# Changing a nanobody against a dodecin domain-containing protein

The target was a dodecin domain-containing protein from the PVC group.

Target sequence: MSASQEKKNQNHFEHSDIIRIIGHSHKSFDDAVEMAIKQLTSPQPGHDHHPNRKLVAFKIVEMGGALEHDPQQKNCDIIHFSVTMDIEARHVHSS

Starting nanobody, numbered sequentially along the chain: EVQLVESGGGLVQAGGSLRLSCVASGISLDGEDVAWYRQPPGNERDWVATISPDDKFYADSVKGRFTVSRDNAKNTLYLQMNSLEPEDTATYYCWDEFSPIWGQGTLVTVSS

A model of the two together, with the target as the first chain:
Amino acid sequence: MSASQEKKNQNHFEHSDIIRIIGHSHKSFDDAVEMAIKQLTSPQPGHDHHPNRKLVAFKIVEMGGALEHDPQQKNCDIIHFSVTMDIEARHVHSS
Amino acid sequence: EVQLVESGGGLVQAGGSLRLSCVASGISLDGEDVAWYRQPPGNERDWVATISPDDKFYADSVKGRFTVSRDNAKNTLYLQMNSLEPEDTATYYCWDEFSPIWGQGTLVTVSS
Repeated sequence: MSASQEKKNQNHFEHSDIIRIIGHSHKSFDDAVEMAIKQLTSPQPGHDHHPNRKLVAFKIVEMGGALEHDPQQKNCDIIHFSVTMDIEARHVHSS
Repeated sequence: EVQLVESGGGLVQAGGSLRLSCVASGISLDGEDVAWYRQPPGNERDWVATISPDDKFYADSVKGRFTVSRDNAKNTLYLQMNSLEPEDTATYYCWDEFSPIWGQGTLVTVSS
């Protein structure tokens, strides 16, 4: 039984890819996650290489941030949030 | 229709400077978070800098060398790039959080 015949007989068979992206925010990790997804889904004139891509899930790979701290002060502020994510995408076959 | 148009890119020697512009139409940049991203040849798009109404934020790789600014009267975002390195070679894009569309970008090539 060939893989191509199994694919023809399964109406919902899809291919999955993992897309690594970094989200950035000065607000929160939640916002950084949203910014990563928004970057990936934003339209770009003349650069639509993935028109049949459905994003289905994500996994956090790494979280980080930047601090602003004056040692003479009692406060230390978080001034940047970064999130490295793996996003699972399924390709919808156009042909 | 919302458009973001980047300009000011070109060929520059390492150690040099360039100033990029991003002119917005169809939206007002006033009061929004707006960012610069760059895409090195053959690589993914990376974040460079963000300007909010009250503050400015930079990726570690450009901190101290790049300055983002905005002129709300001209609806324009700027990126001043100093002490350029060959690793800064990329197509530079501006991006608005509220109307998330990419422009065509402006190419910066830094020669050694």

Every structure and shift in binding below was computed, and none was checked by experiment.

Mutant 1. For binding to the target, T50S, D55K and E97N together were predicted to be harmful. In CDR2, T50 had grazed target H26 and D55 had no steady contact. E97, in CDR3, had formed a salt bridge with target K27, packed against M35 and hydrogen-bonded to K38 through the backbone. The mutant could not be placed reliably, so the starting design remained the incumbent.

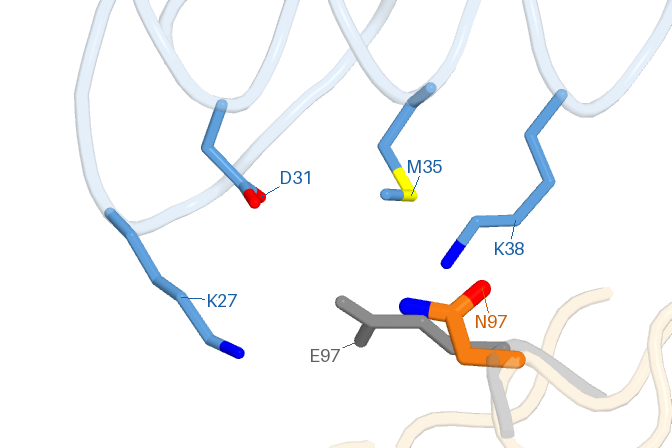
E97N overlaid on the earlier pose near target K27, D31, M35 and K38, with the old side chain gray, the new one orange and target residues blue. Throughout, dashed lines are the polar contacts of just the one model drawn; only those that persist from model to model count as bonds in the text.

Mutant 2. Checked alone in silico, E97N looked like a major downgrade, with no dependable pose. Asparagine is shorter and uncharged, so it removed an unfavorable charge near target D31 but also gave up the K27 salt bridge. In this background, the bridge probably mattered more.

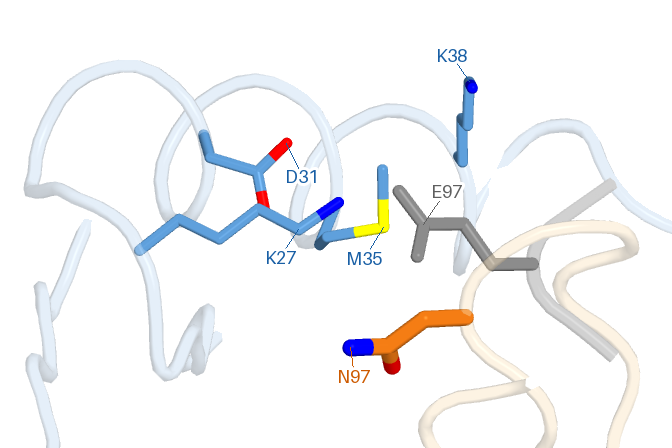
E97N with target K27, D31, M35 and K38.

Mutant 3. With F98D applied, contact with the target was expected to strengthen. Neither side chain at this CDR3 position touched the target steadily. Elsewhere, binder Y93 gained packing on target Q44, P100 traded its backbone hydrogen bond to S42 for packing, and D33 and I101 lost some packing. These shifts did not clearly explain the gain. F98D joined the incumbent.

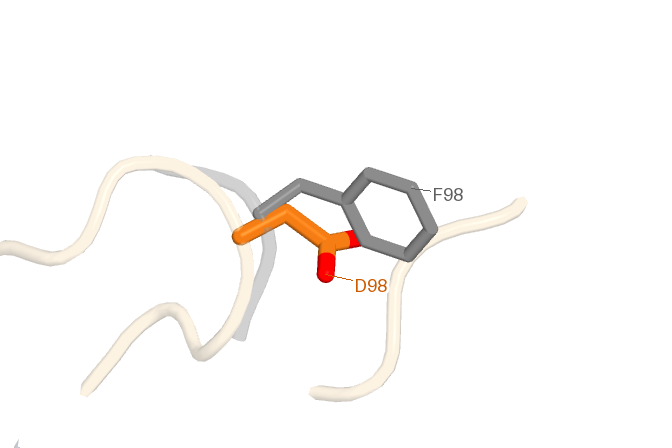
F98D, with no target residue near enough to draw.

Mutant 4. S52N, F57W and P100I were predicted to be very harmful to binding. Binder S52 had skimmed target H26, F57 had packed against it, and P100 had rested on K38 and S42. Extra bulk in CDR2 or losing proline's rigidity in CDR3 might have been responsible, but no trustworthy complex emerged to tell.

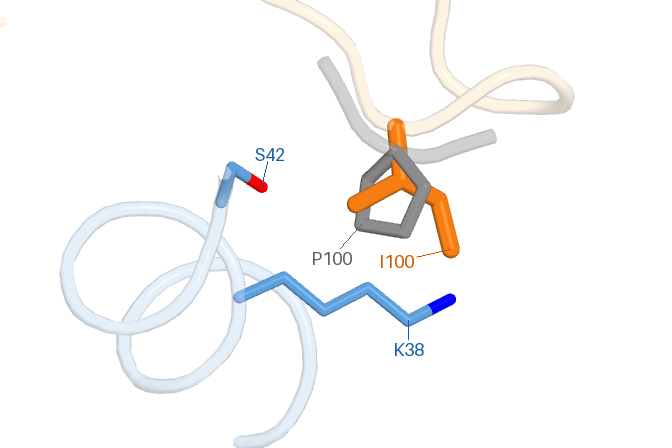
P100I with target K38 and S42.

Mutant 5. In silico, S52D, F57Y and E97L looked like a severe downgrade, and the pose was uncertain. The first two added a charge and a hydroxyl beside target H26. Leucine could in principle have suited target M35, which E97 had packed against, but it left no polar side chain there.

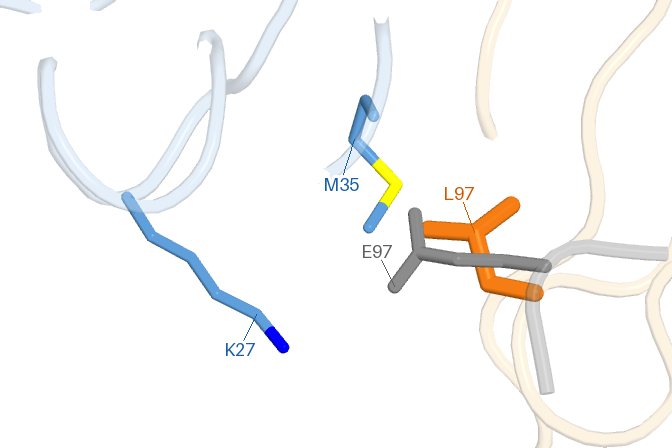
E97L with target K27 and M35.

Mutant 6. With D33K, S52Q and I101R, binding was expected to weaken. D33, in CDR1, had hydrogen-bonded to target H26 and paired with K27, which a lysine would tend to repel. The nanobody adopted a different pose: K33 hydrogen-bonded to target S82, and Q52 to E62 and T84. R101 had no steady partner, whereas I101 had brushed target S42 and P43.

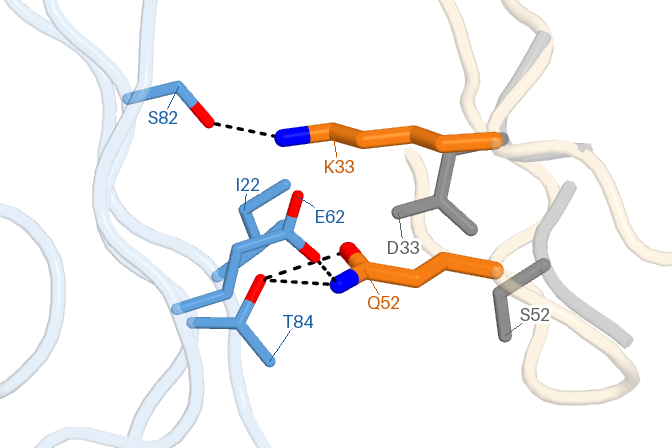
D33K and S52Q with target I22, E62, S82 and T84, the old binder overlaid on the new pose.

Mutant 7. For predicted binding, D33Y, E97T and I101V were strongly detrimental, leaving no convincing pose. They removed two acids, including the partner of target H26 and K27, and trimmed a marginal CDR3 contact. The lost charge was a plausible cause, though not an isolated one.

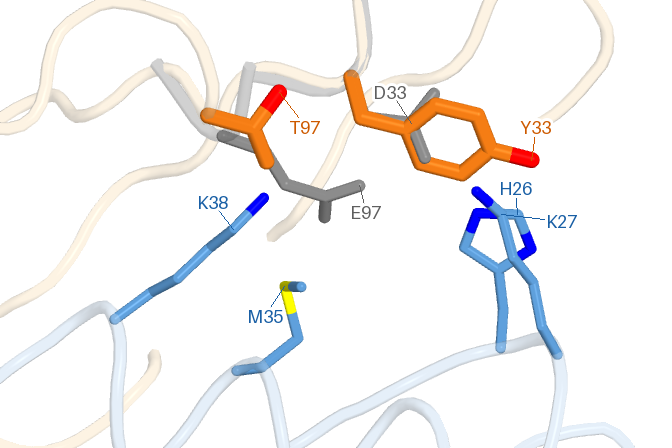
D33Y and E97T overlaid on the earlier pose near target H26, K27, M35 and K38.

Mutant 8. Checked computationally, D33E looked like a wash. The longer acid kept the hydrogen bond to target H26 and added packing there, but lost the K27 salt bridge. The effects may have cancelled, and the incumbent stayed.

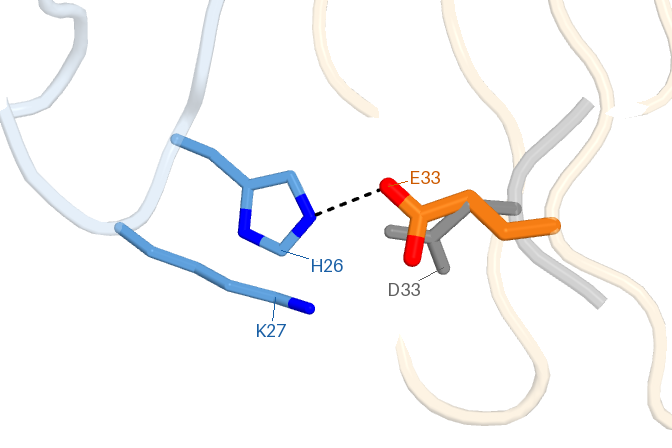
D33E with target H26 and K27.

Mutant 9. With F57V, E97Y and I101N, contact was predicted to weaken sharply. The changes took a ring away from target H26, put one beside M35, and made the light contact near S42 and P43 polar. With the pose unresolved, their effects could not be separated.

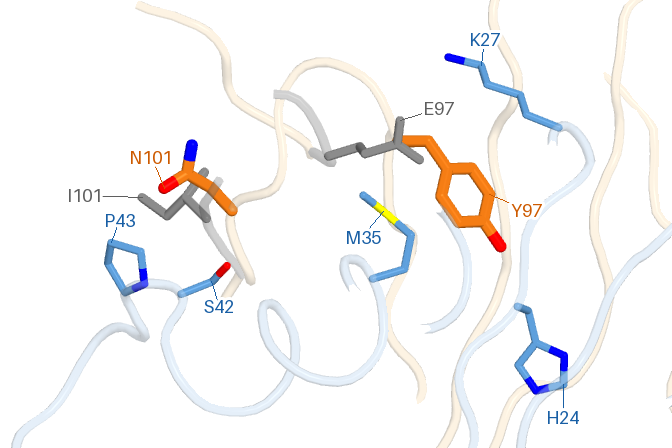
E97Y and I101N with target H24, K27, M35, S42 and P43.

Mutant 10. S52L was harmful to modelled binding. Leucine packed against target H26, which serine had only grazed, but binder D33 lost both its hydrogen bond to H26 and its salt bridge with K27. The larger, greasy side chain apparently bought its contact at a neighbor's expense.

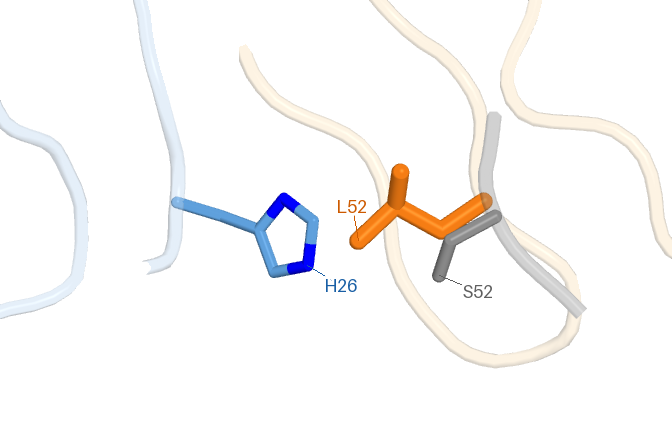
S52L with target H26.

Mutant 11. In silico, D33N, F57L and P100V looked like a steep downgrade, without a reliable pose. They neutralized the acid facing target K27, removed the aromatic ring on H26 and replaced the proline lying on K38 and S42. Any of these could have contributed.

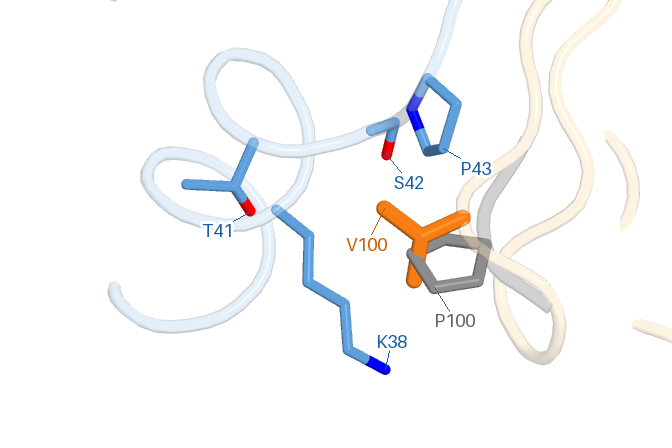
P100V overlaid on the earlier pose near target K38, T41, S42 and P43.

Mutant 12. With D33A, S52H and E97Q, binding was expected to fall greatly, and the nanobody could not be placed with confidence. Alanine could not reproduce D33's polar contacts with target H26 and K27, and histidine may have crowded H26. Glutamine kept E97's length beside target M35 but dropped its charge.

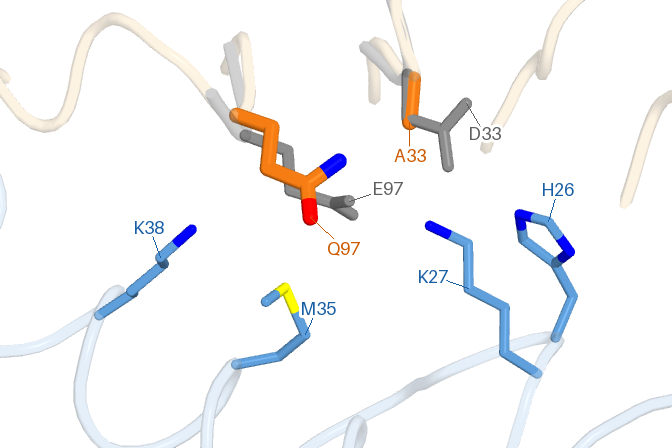
E97Q and D33A overlaid on the earlier pose near target H26, K27, M35 and K38.

Mutant 13. D33Y, F57W and P100V were predicted to be highly damaging. Two large aromatics replaced residues that had contacted target H26, and the proline against K38 and S42 went too. Crowding was conceivable, but there was no credible pose to confirm it.

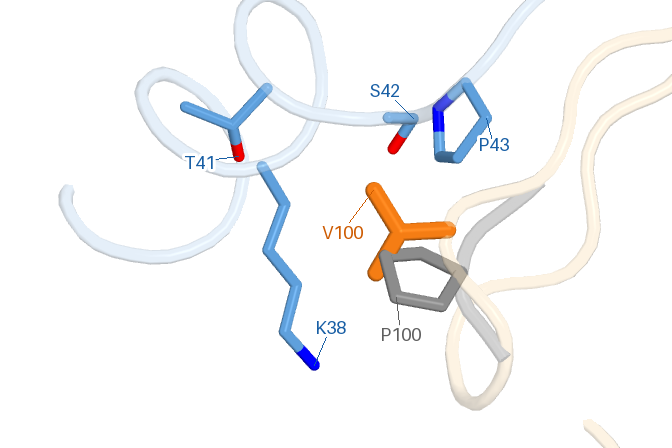
P100V overlaid on the earlier pose near target K38, T41, S42 and P43.

Mutant 14. Checked in silico, D33E, V34L and D55K looked like an upgrade. E33 kept the hydrogen bond to target H26 without the K27 bridge, while positions 34 and 55 had no steady contact before or after. Binder W95 gained packing on target S42, and E97 no longer sat close to the like-charged D31. Since D33E alone had been neutral, the other changes probably helped indirectly. All three entered the incumbent.

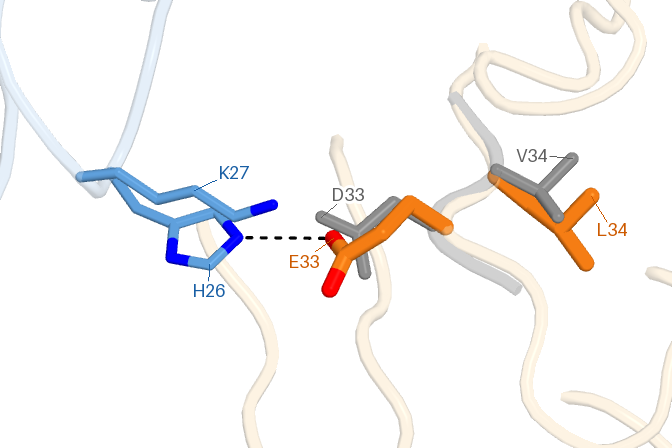
D33E and V34L with target H26 and K27.

Mutant 15. With T50Y, W95Y and E97Q, contact was expected to weaken drastically, and no firm pose appeared. W95, in CDR3, had spanned target M35, K38, Q39 and S42, and tyrosine's smaller ring might have covered less. Added bulk at position 50 near target H26, or the lost charge at 97, could also have mattered.

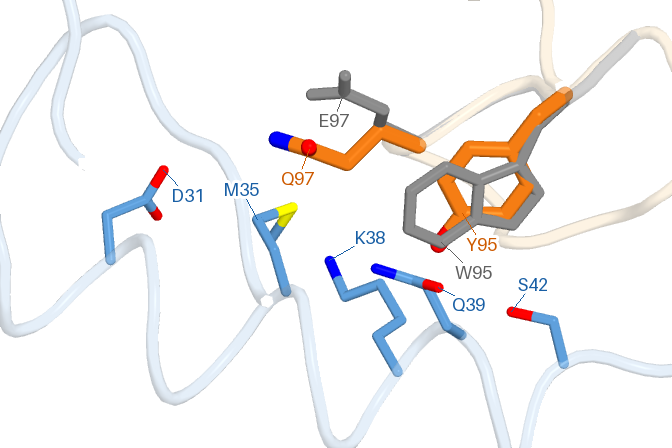
E97Q and W95Y with target D31, M35, K38, Q39 and S42.

Mutant 16. E33D, F57M and I101A were very harmful to predicted binding, with no dependable pose. Aspartate at 33 had been tolerated earlier, which cast more suspicion on the flexible methionine at target H26 or the truncation near S42 and P43.

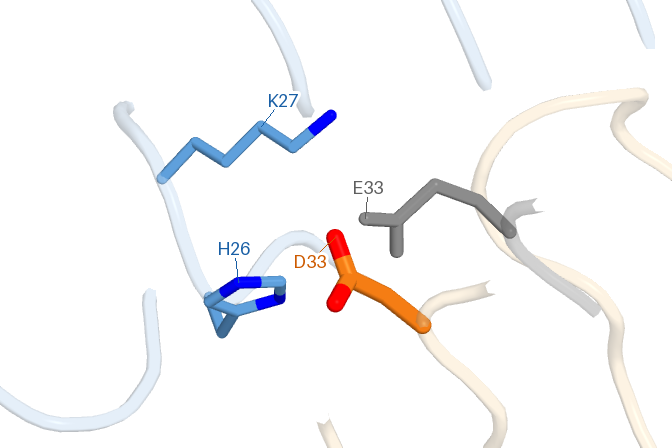
E33D with target H26 and K27.

Mutant 17. In silico, T50S, F57T and E97N looked like an upgrade. S50 packed on target H26. Where F57 had only packed on H26, T57 hydrogen-bonded to H26 and H80 and packed on I79 and H80. N97 kept the M35 contact and exchanged the backbone bond with K38 for a hydrogen bond to target H24's backbone. Binder E33 shifted its hydrogen bond to the H26 backbone and packed on S25 and H26, while Y93 and W95 lost some packing. All three were kept, and none could be credited alone.

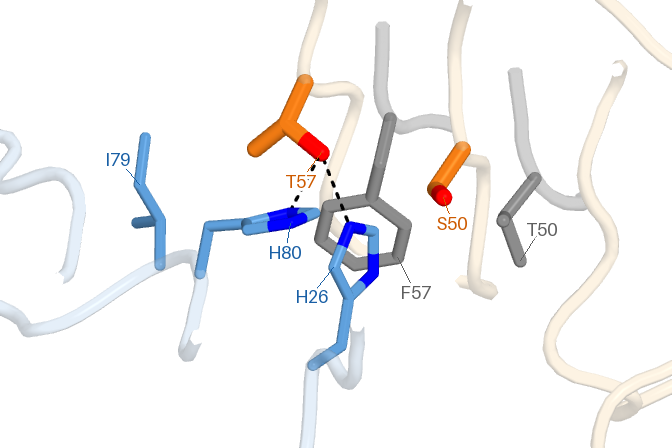
F57T and T50S with target H26, I79 and H80.

That mutant was the best overall, with a confidently modelled interface and far better predicted binding than the start. It carried D33E, V34L, T50S, D55K, F57T, E97N and F98D. All three changes from mutant 1 were among them, so their value evidently depended on context.

Final sequence: EVQLVESGGGLVQAGGSLRLSCVASGISLDGEELAWYRQPPGNERDWVASISPDKKTYADSVKGRFTVSRDNAKNTLYLQMNSLEPEDTATYYCWDNDSPIWGQGTLVTVSS

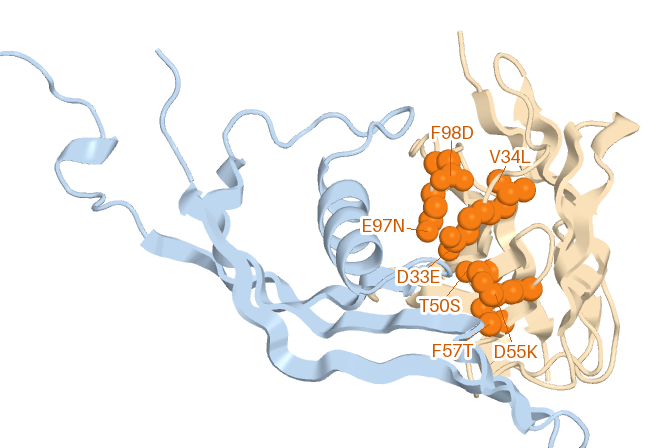
The final complex, with the target pale blue, the binder pale orange and the changed side chains as orange spheres.

The predictions favored small polar side chains around target H26 and H80, supplied by binder S50, S52 and T57, with an acid at 33 and K55 packing on H26 and I79. Target K27 had an acidic partner at both start and finish, ultimately binder D98. Asparagine at 97 suited target H24 and M35 only alongside the other final changes.

The target's helix and following loop, from K38 to Q44, were covered by binder rings: Y37, W95, P100 and W102. Binder R45 hydrogen-bonded to target Q44, and W47 packed on H24 and H80. Of these, only W95 and P100 were ever changed, and never alone.

The predictions argued against leucine at 52 and, less directly, against removing the acid at 33, adding bulky aromatics near target H26, or replacing W95 or P100.